The starting design is a 119-residue nanobody set against a mostly helical surface of its target, the bacterial large ribosomal subunit protein bL17.

Target sequence: MRHQKSGRKFSRVKKVRVALVRSLARSLIIKERITTTESKAKEIRPYVEKLVTKAKIDTLNNRRLVIENFGQDKTVLVKLFGELGPRFQTRPGGYLRIAKLGRRVSDGSPMAIIEFV

Starting design: QVQLQESGGGLVQPGGSLRLSCAASGFTFSKANMLWVRQAPEKGLEWVSTIPFIEGITYYKDSVKGRFTVSRDNAKNTLYLQMNSLKPEDAAQYYCATKGWGDSQSAYRGQGTQVTVSS

Co-folded model of the target and the binder:
Amino acid sequence: MRHQKSGRKFSRVKKVRVALVRSLARSLIIKERITTTESKAKEIRPYVEKLVTKAKIDTLNNRRLVIENFGQDKTVLVKLFGELGPRFQTRPGGYLRIAKLGRRVSDGSPMAIIEFV
Amino acid sequence: QVQLQESGGGLVQPGGSLRLSCAASGFTFSKANMLWVRQAPEKGLEWVSTIPFIEGITYYKDSVKGRFTVSRDNAKNTLYLQMNSLKPEDAAQYYCATKGWGDSQSAYRGQGTQVTVSS
Repeated sequence: MRHQKSGRKFSRVKKVRVALVRSLARSLIIKERITTTESKAKEIRPYVEKLVTKAKIDTLNNRRLVIENFGQDKTVLVKLFGELGPRFQTRPGGYLRIAKLGRRVSDGSPMAIIEFV
Repeated sequence: QVQLQESGGGLVQPGGSLRLSCAASGFTFSKANMLWVRQAPEKGLEWVSTIPFIEGITYYKDSVKGRFTVSRDNAKNTLYLQMNSLKPEDAAQYYCATKGWGDSQSAYRGQGTQVTVSS
């Protein structure tokens, strides 16, 4: 039964991590600027940049890809296809930048701002 | 087949106003996000504004916020851009677009209408 408990623990950790990445990405898309740990900023940057690249062309297939990540959340969908895709149409990539901050006092984690350029 | 026809361009003085129109046909206009893009001489195309099909939402390039207002009339299949407080840097060929605005197979753009701003 050791592998069953380990499998369940790893599955729960992955589920929590996916939900965190999606929540941070939603916040970044809506607010265009968030503060988080440097590690999380580096993790979400390629994820969000892929979504913006898909949003450059407003097709049913590209909308479905966004919906797979955020469900029927119209706020994220409208922001991506209405503003971010069009705004970055002529830029081949690199829509986000990471600016390092100091360490957080509570636990020493390196902090960063991630924002659209 | 998608057709977009811009009109309403012209010559204005700095600080003046113009209202652009875009007549659309060949697709379900009320379900489409509509965009304005522009191109100054010897420059690339740039995005200006989007009005999604969802009511009450508009987006603008930072440099035109507060001066330009995008709107649509779904009954007339027409997109509008009210341009106030025009500056010389706003002079460009203005195009309406749908399904994106680049050179993609899925993107559609009209012929454009010229806006000239001079003293």

All structures and binding outcomes here are computer predictions, with nothing measured. Residues are numbered sequentially along each chain.

In the binder's CDR2 loop, I54, I57 and Y59 gather around target V78, with Y59 also covering K79, G82 and E83, while T50 hydrogen-bonds to the backbone of target G82. Binder L35, framework W47 and CDR3's W101 surround target P86. Along a target loop, binder N33 hydrogen-bonds to D58 and binder S104 rests against the target's own I57.

What happens when the binder changes from K to D at position 31 and Y to F at position 59?

Result: The pair is predicted to boost binding, and this design becomes the current lead. F59 keeps all of tyrosine's neighbors. K31 has no stable partner, whereas D31 grazes target R63, where a negative charge may suit better. Binder K99 also gains a backbone hydrogen bond with target D58. This comparison cannot divide the credit.

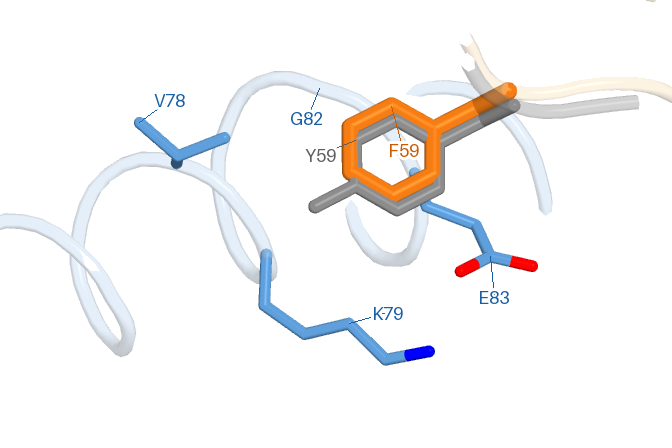
Y to F at position 59 beside target V78, K79, G82 and E83, with the old side chain gray, the new orange and target residues blue. These views use one predicted model apiece and draw its polar contacts as dashes; the text counts only contacts that most of the models share.

How do I to L at position 54 and G to A at position 100 fare?

Result: Predicted binding is about unchanged, and neither is kept. Leucine meets target K74 and V78 as isoleucine does. Alanine trades glycine's faint contacts with target K56 and D58 for packing against target I57.

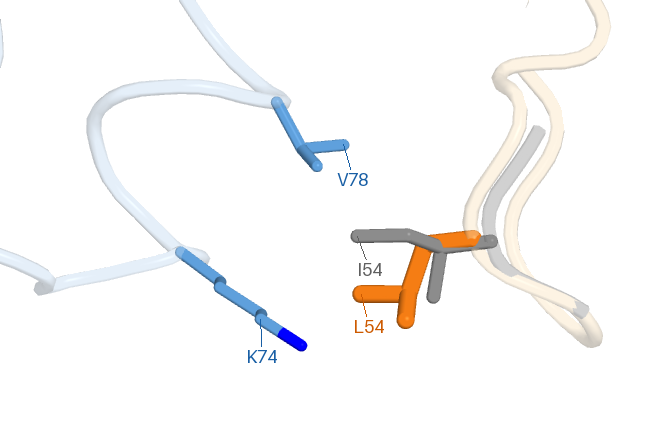
I to L at position 54, with target K74 and V78.

What does F to Y at position 53 do?

Result: The design comes out about level in the prediction, so F53 stays. Phenylalanine lies against target R63, while tyrosine only skims R63, K74 and L77. Binder N33 loses its hydrogen bond to target D58 at no evident net cost.

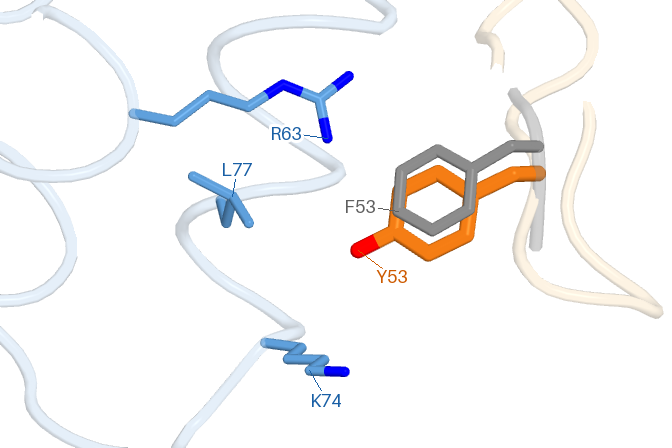
F to Y at position 53, with target R63, K74 and L77.

How does A to Y at position 32 compare?

Result: It comes out ahead in the prediction and is carried forward. Alanine makes no lasting contact from this CDR1 position, but the ring just reaches target D58 and R63. Adjustments elsewhere may contribute: binder D31's backbone now bonds to target R63 and binder Q105 meets target I57, although binder N33's bond to D58 disappears.

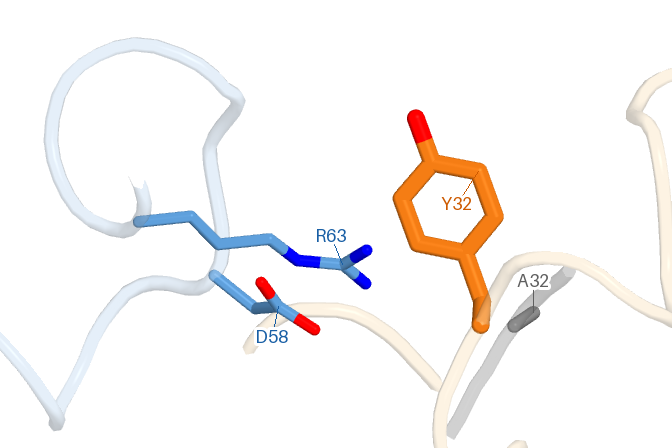
A to Y at position 32, with target D58 and R63.

What follows from K to N at position 99?

Result: This mutation is predicted to diminish binding sharply. K99 pairs backbone to backbone with target D58, whereas asparagine bonds to the backbone of target F81. Binder D31, P52 and Q105 also lose contacts, suggesting a shift extending beyond CDR3.

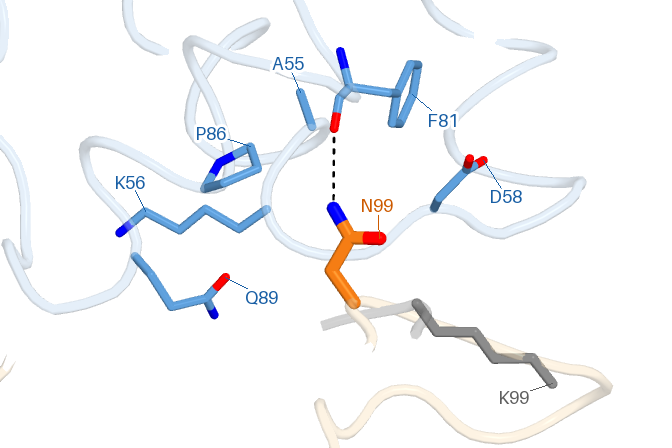
K to N at position 99, with target residues including D58 and F81.

What about F to R at position 59 with Q to R at position 105?

Result: The design falls far behind in the prediction and cannot be placed reliably. In the current lead, F59 covers the target helix around G82, and Q105 touches target I57. Charged, flexible arginine may replace the ring poorly, but either mutation could be responsible.

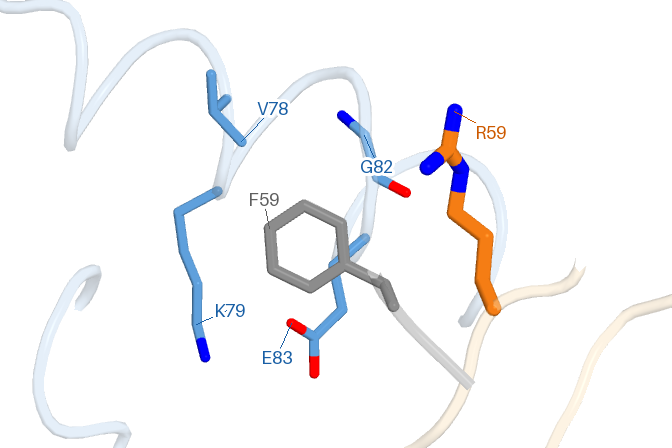
F to R at position 59, with target V78, K79, G82 and E83.

What is the effect of N to G at position 33?

Result: Predicted binding is greatly diminished. In the current lead, N33 hydrogen-bonds to the backbone of target F81. Glycine removes the side chain and may loosen CDR1, though no dependable arrangement emerges to confirm this.

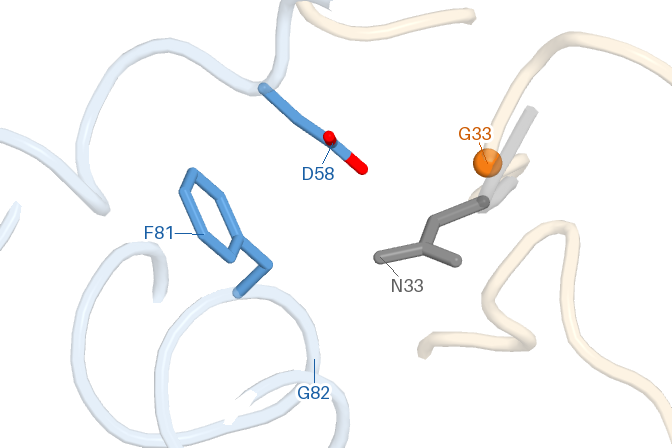
N to G at position 33, with target D58, F81 and G82.

How does the binder respond to T to V at position 50 and I to A at position 57?

Result: It comes out far behind in the prediction, its placement uncertain. Valine lacks threonine's hydroxyl for bonding to target G82, and alanine shortens a side chain that rests on target V78. Either loss could matter.

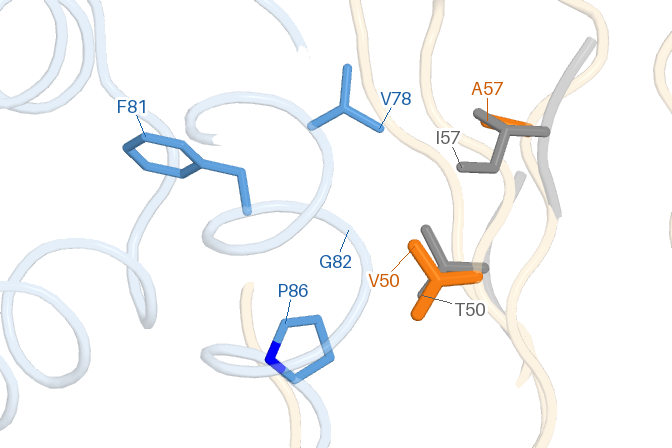
T to V at position 50 and I to A at position 57, overlaid on the earlier pose, with target V78, F81, G82 and P86.

What if N to G at position 33 accompanies L to H at position 35?

Result: Together they are predicted to diminish binding severely, leaving no trustworthy model of the complex. They remove the asparagine that bonds to target F81 and put a polar ring where leucine meets target P86. Glycine alone already causes a large drop, so histidine's effect is unknown.

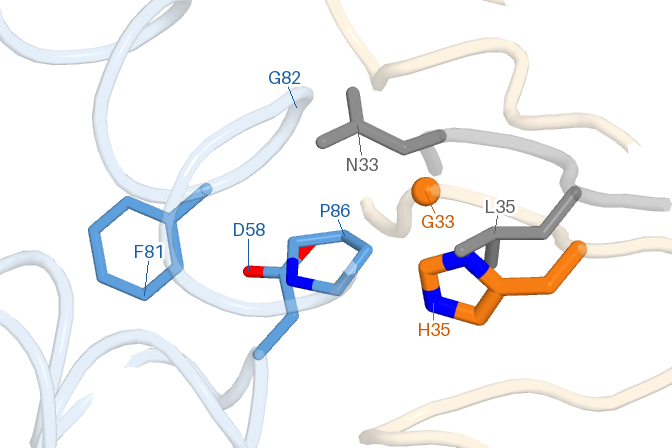
N to G at position 33 and L to H at position 35, with target D58, F81, G82 and P86.

Where does N to V at position 33 leave the design?

Result: It lands far behind in the prediction, without a settled position on the target. Valine's side chain cannot hydrogen-bond to target F81. Since glycine also fares badly, asparagine's amide probably matters.

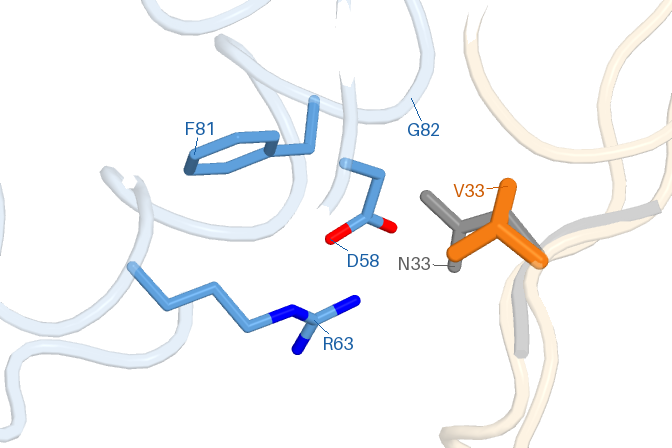
N to V at position 33, with target D58, R63, F81 and G82.

What comes of W to L at position 101?

Result: The mutation is predicted to diminish binding greatly. Tryptophan spreads across target P86, Q89 and T90, hydrogen-bonding to P86's backbone and, through its own backbone, to Q89. Leucine's contacts are unresolved, but its smaller surface and lack of a ring NH could explain the drop.

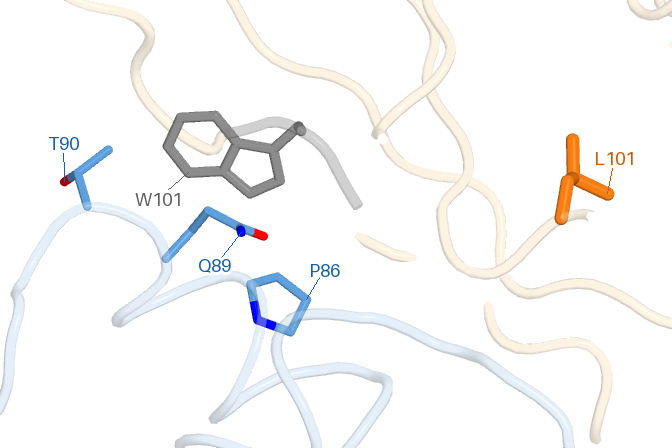
W to L at position 101, overlaid on the earlier pose, with target P86, Q89 and T90.

How do Y to W at position 32 and P to S at position 52 perform?

Result: This design comes out ahead in the prediction and becomes the current lead. Where tyrosine only brushes the target, W32 lies against target D58, T59, L60 and R63. Serine touches target V78 more lightly than proline, and binder Q105 leaves target I57. The broader ring plausibly helps, but is not tested alone.

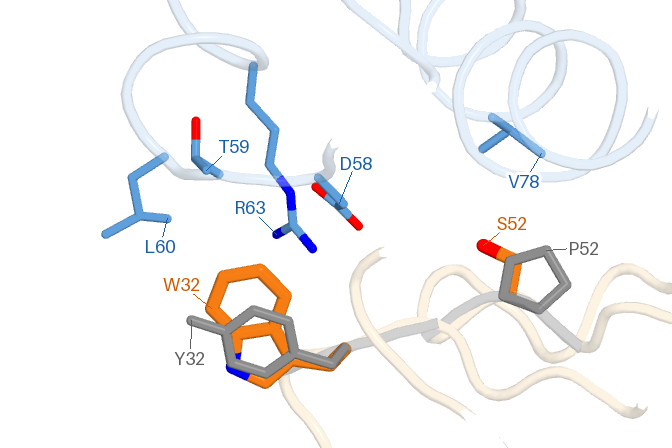
Y to W at position 32 and P to S at position 52, with target D58, T59, L60, R63 and V78.

What about T to H at position 50 with W to H at position 101?

Result: The prediction puts this pair far behind, with no reliable fit. Histidine may crowd target G82, where threonine bonds, and may cover target P86, Q89 and T90 less fully than tryptophan. The effects cannot be separated.

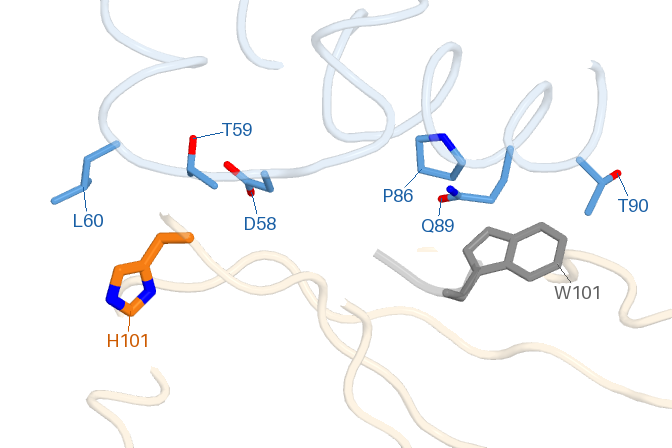
W to H at position 101, overlaid on the earlier pose, with target residues including P86, Q89 and T90.

What happens with S to T at position 52?

Result: Predicted binding holds about steady, and S52 stays. Threonine keeps serine's glancing contact with target V78 and adds another with G82, apparently too light to matter.

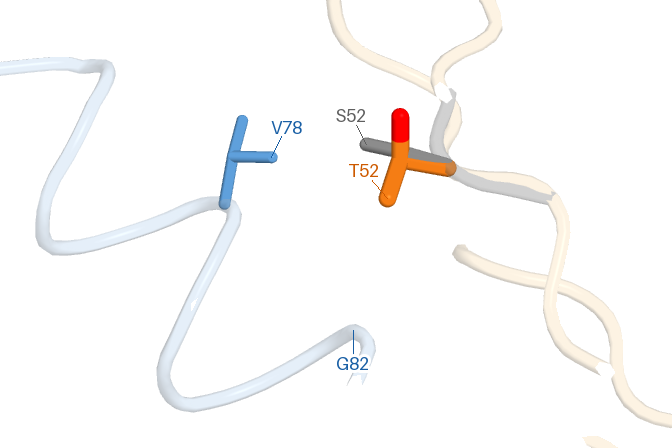
S to T at position 52, with target V78 and G82.

How does G to E at position 100 fare?

Result: It roughly ties in the prediction and is not kept. Glycine skims target K56 and Q89, while glutamate settles against target I57 and T59. Losses may offset this: binder K99 gives up its bond with target D58, and binder W101 its bond to target P86 and contact with T90.

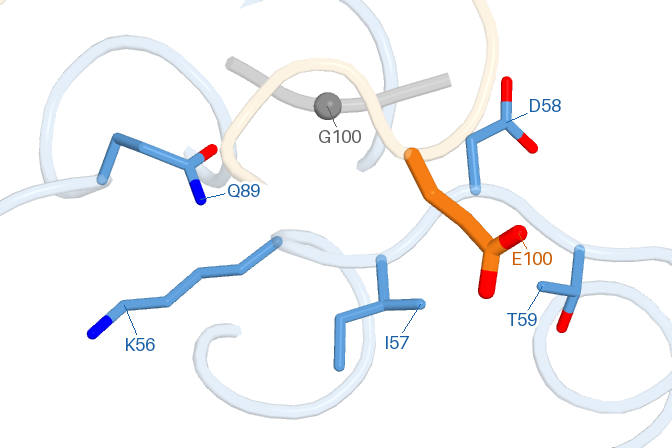
G to E at position 100, with target K56, I57, D58, T59 and Q89.

What does W to S at position 101 do?

Result: Predicted binding diminishes steeply. Serine holds none of tryptophan's contacts, and binder K99's bond with target D58 goes too. Again, a smaller side chain seems unable to span this patch.

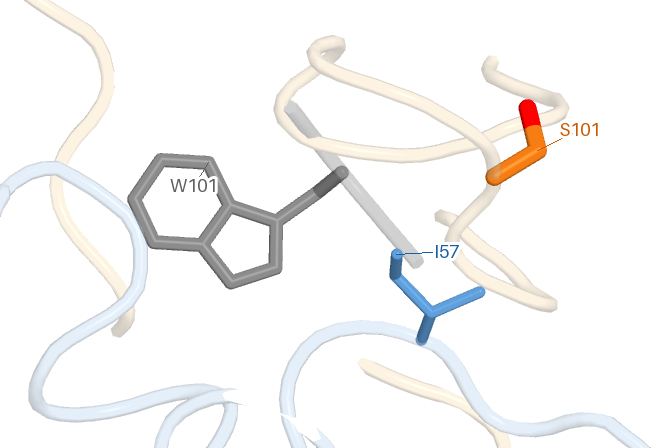
W to S at position 101, with the old binder overlaid on the new pose beside target I57.

How does F to Y at position 59 compare?

Result: It comes out behind in the prediction. Tyrosine still rests on target V78, G82 and E83 but loses K79, and binder W101 loses its hydrogen bond to target P86. The hydroxyl may nudge the ring out of place in this design.

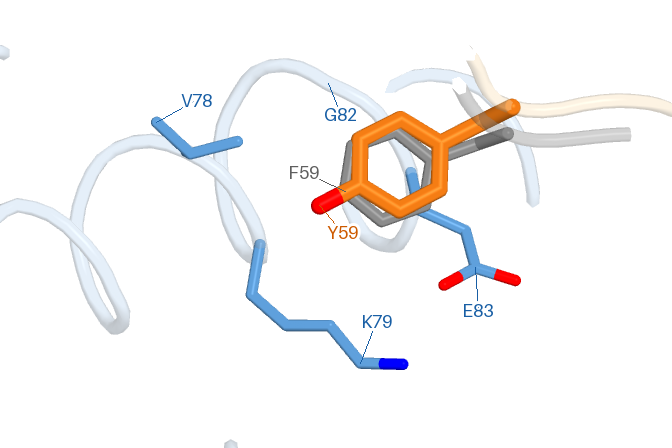
F to Y at position 59, with target V78, K79, G82 and E83.

What follows from I to F at position 54 and F to K at position 59?

Result: The pair is predicted to diminish binding heavily, and its contacts are uncertain. Phenylalanine may be too bulky where isoleucine meets target K74 and V78, while lysine puts a charge where a ring covers the helix. Neither is tested alone.

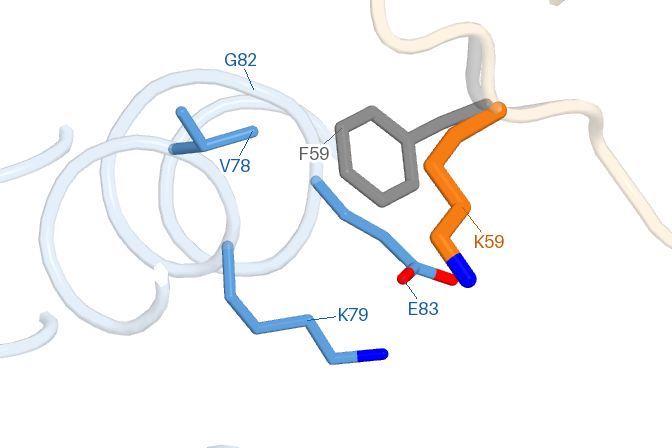
F to K at position 59, overlaid on the earlier pose, with target V78, K79, G82 and E83.

The best design carries D31, W32, S52 and F59, and comes out far ahead of the start in the prediction, with a confidently modelled interface.

Final design: QVQLQESGGGLVQPGGSLRLSCAASGFTFSDWNMLWVRQAPEKGLEWVSTISFIEGITFYKDSVKGRFTVSRDNAKNTLYLQMNSLKPEDAAQYYCATKGWGDSQSAYRGQGTQVTVSS

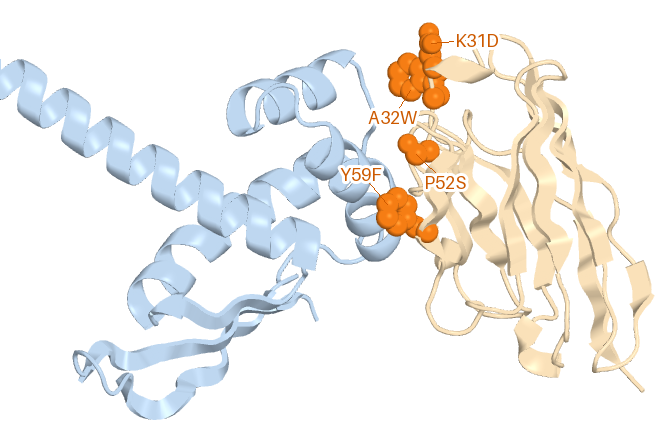
The final complex, target pale blue and binder pale orange, with side chains that differ from the start as orange spheres.

The predictions favor aromatic side chains on three target patches: binder W32 against D58, T59, L60 and R63; binder F59 against V78, K79, G82 and E83; and binder W101 against P86, Q89 and T90. Hydrophobic binder residues support them, with I54 and I57 on target V78, L35 and W47 on target P86, and F53 on target R63. The favored polar binder residues are T50, bonding to target G82, and D31 and K99, whose backbones bond to target R63 and D58, respectively. Keeping N33 is also favored, although it is not among the final design's main contacts.

The modelled binder tolerates threonine at 52, tyrosine at 53 and glutamate at 100 without gain. The predictions argue against shrinking W101, and against glycine or valine at 33, asparagine at 99 and tyrosine at 59. Positive charge at 59 and replacements for T50 also look unfavorable, though that evidence comes only from paired mutations.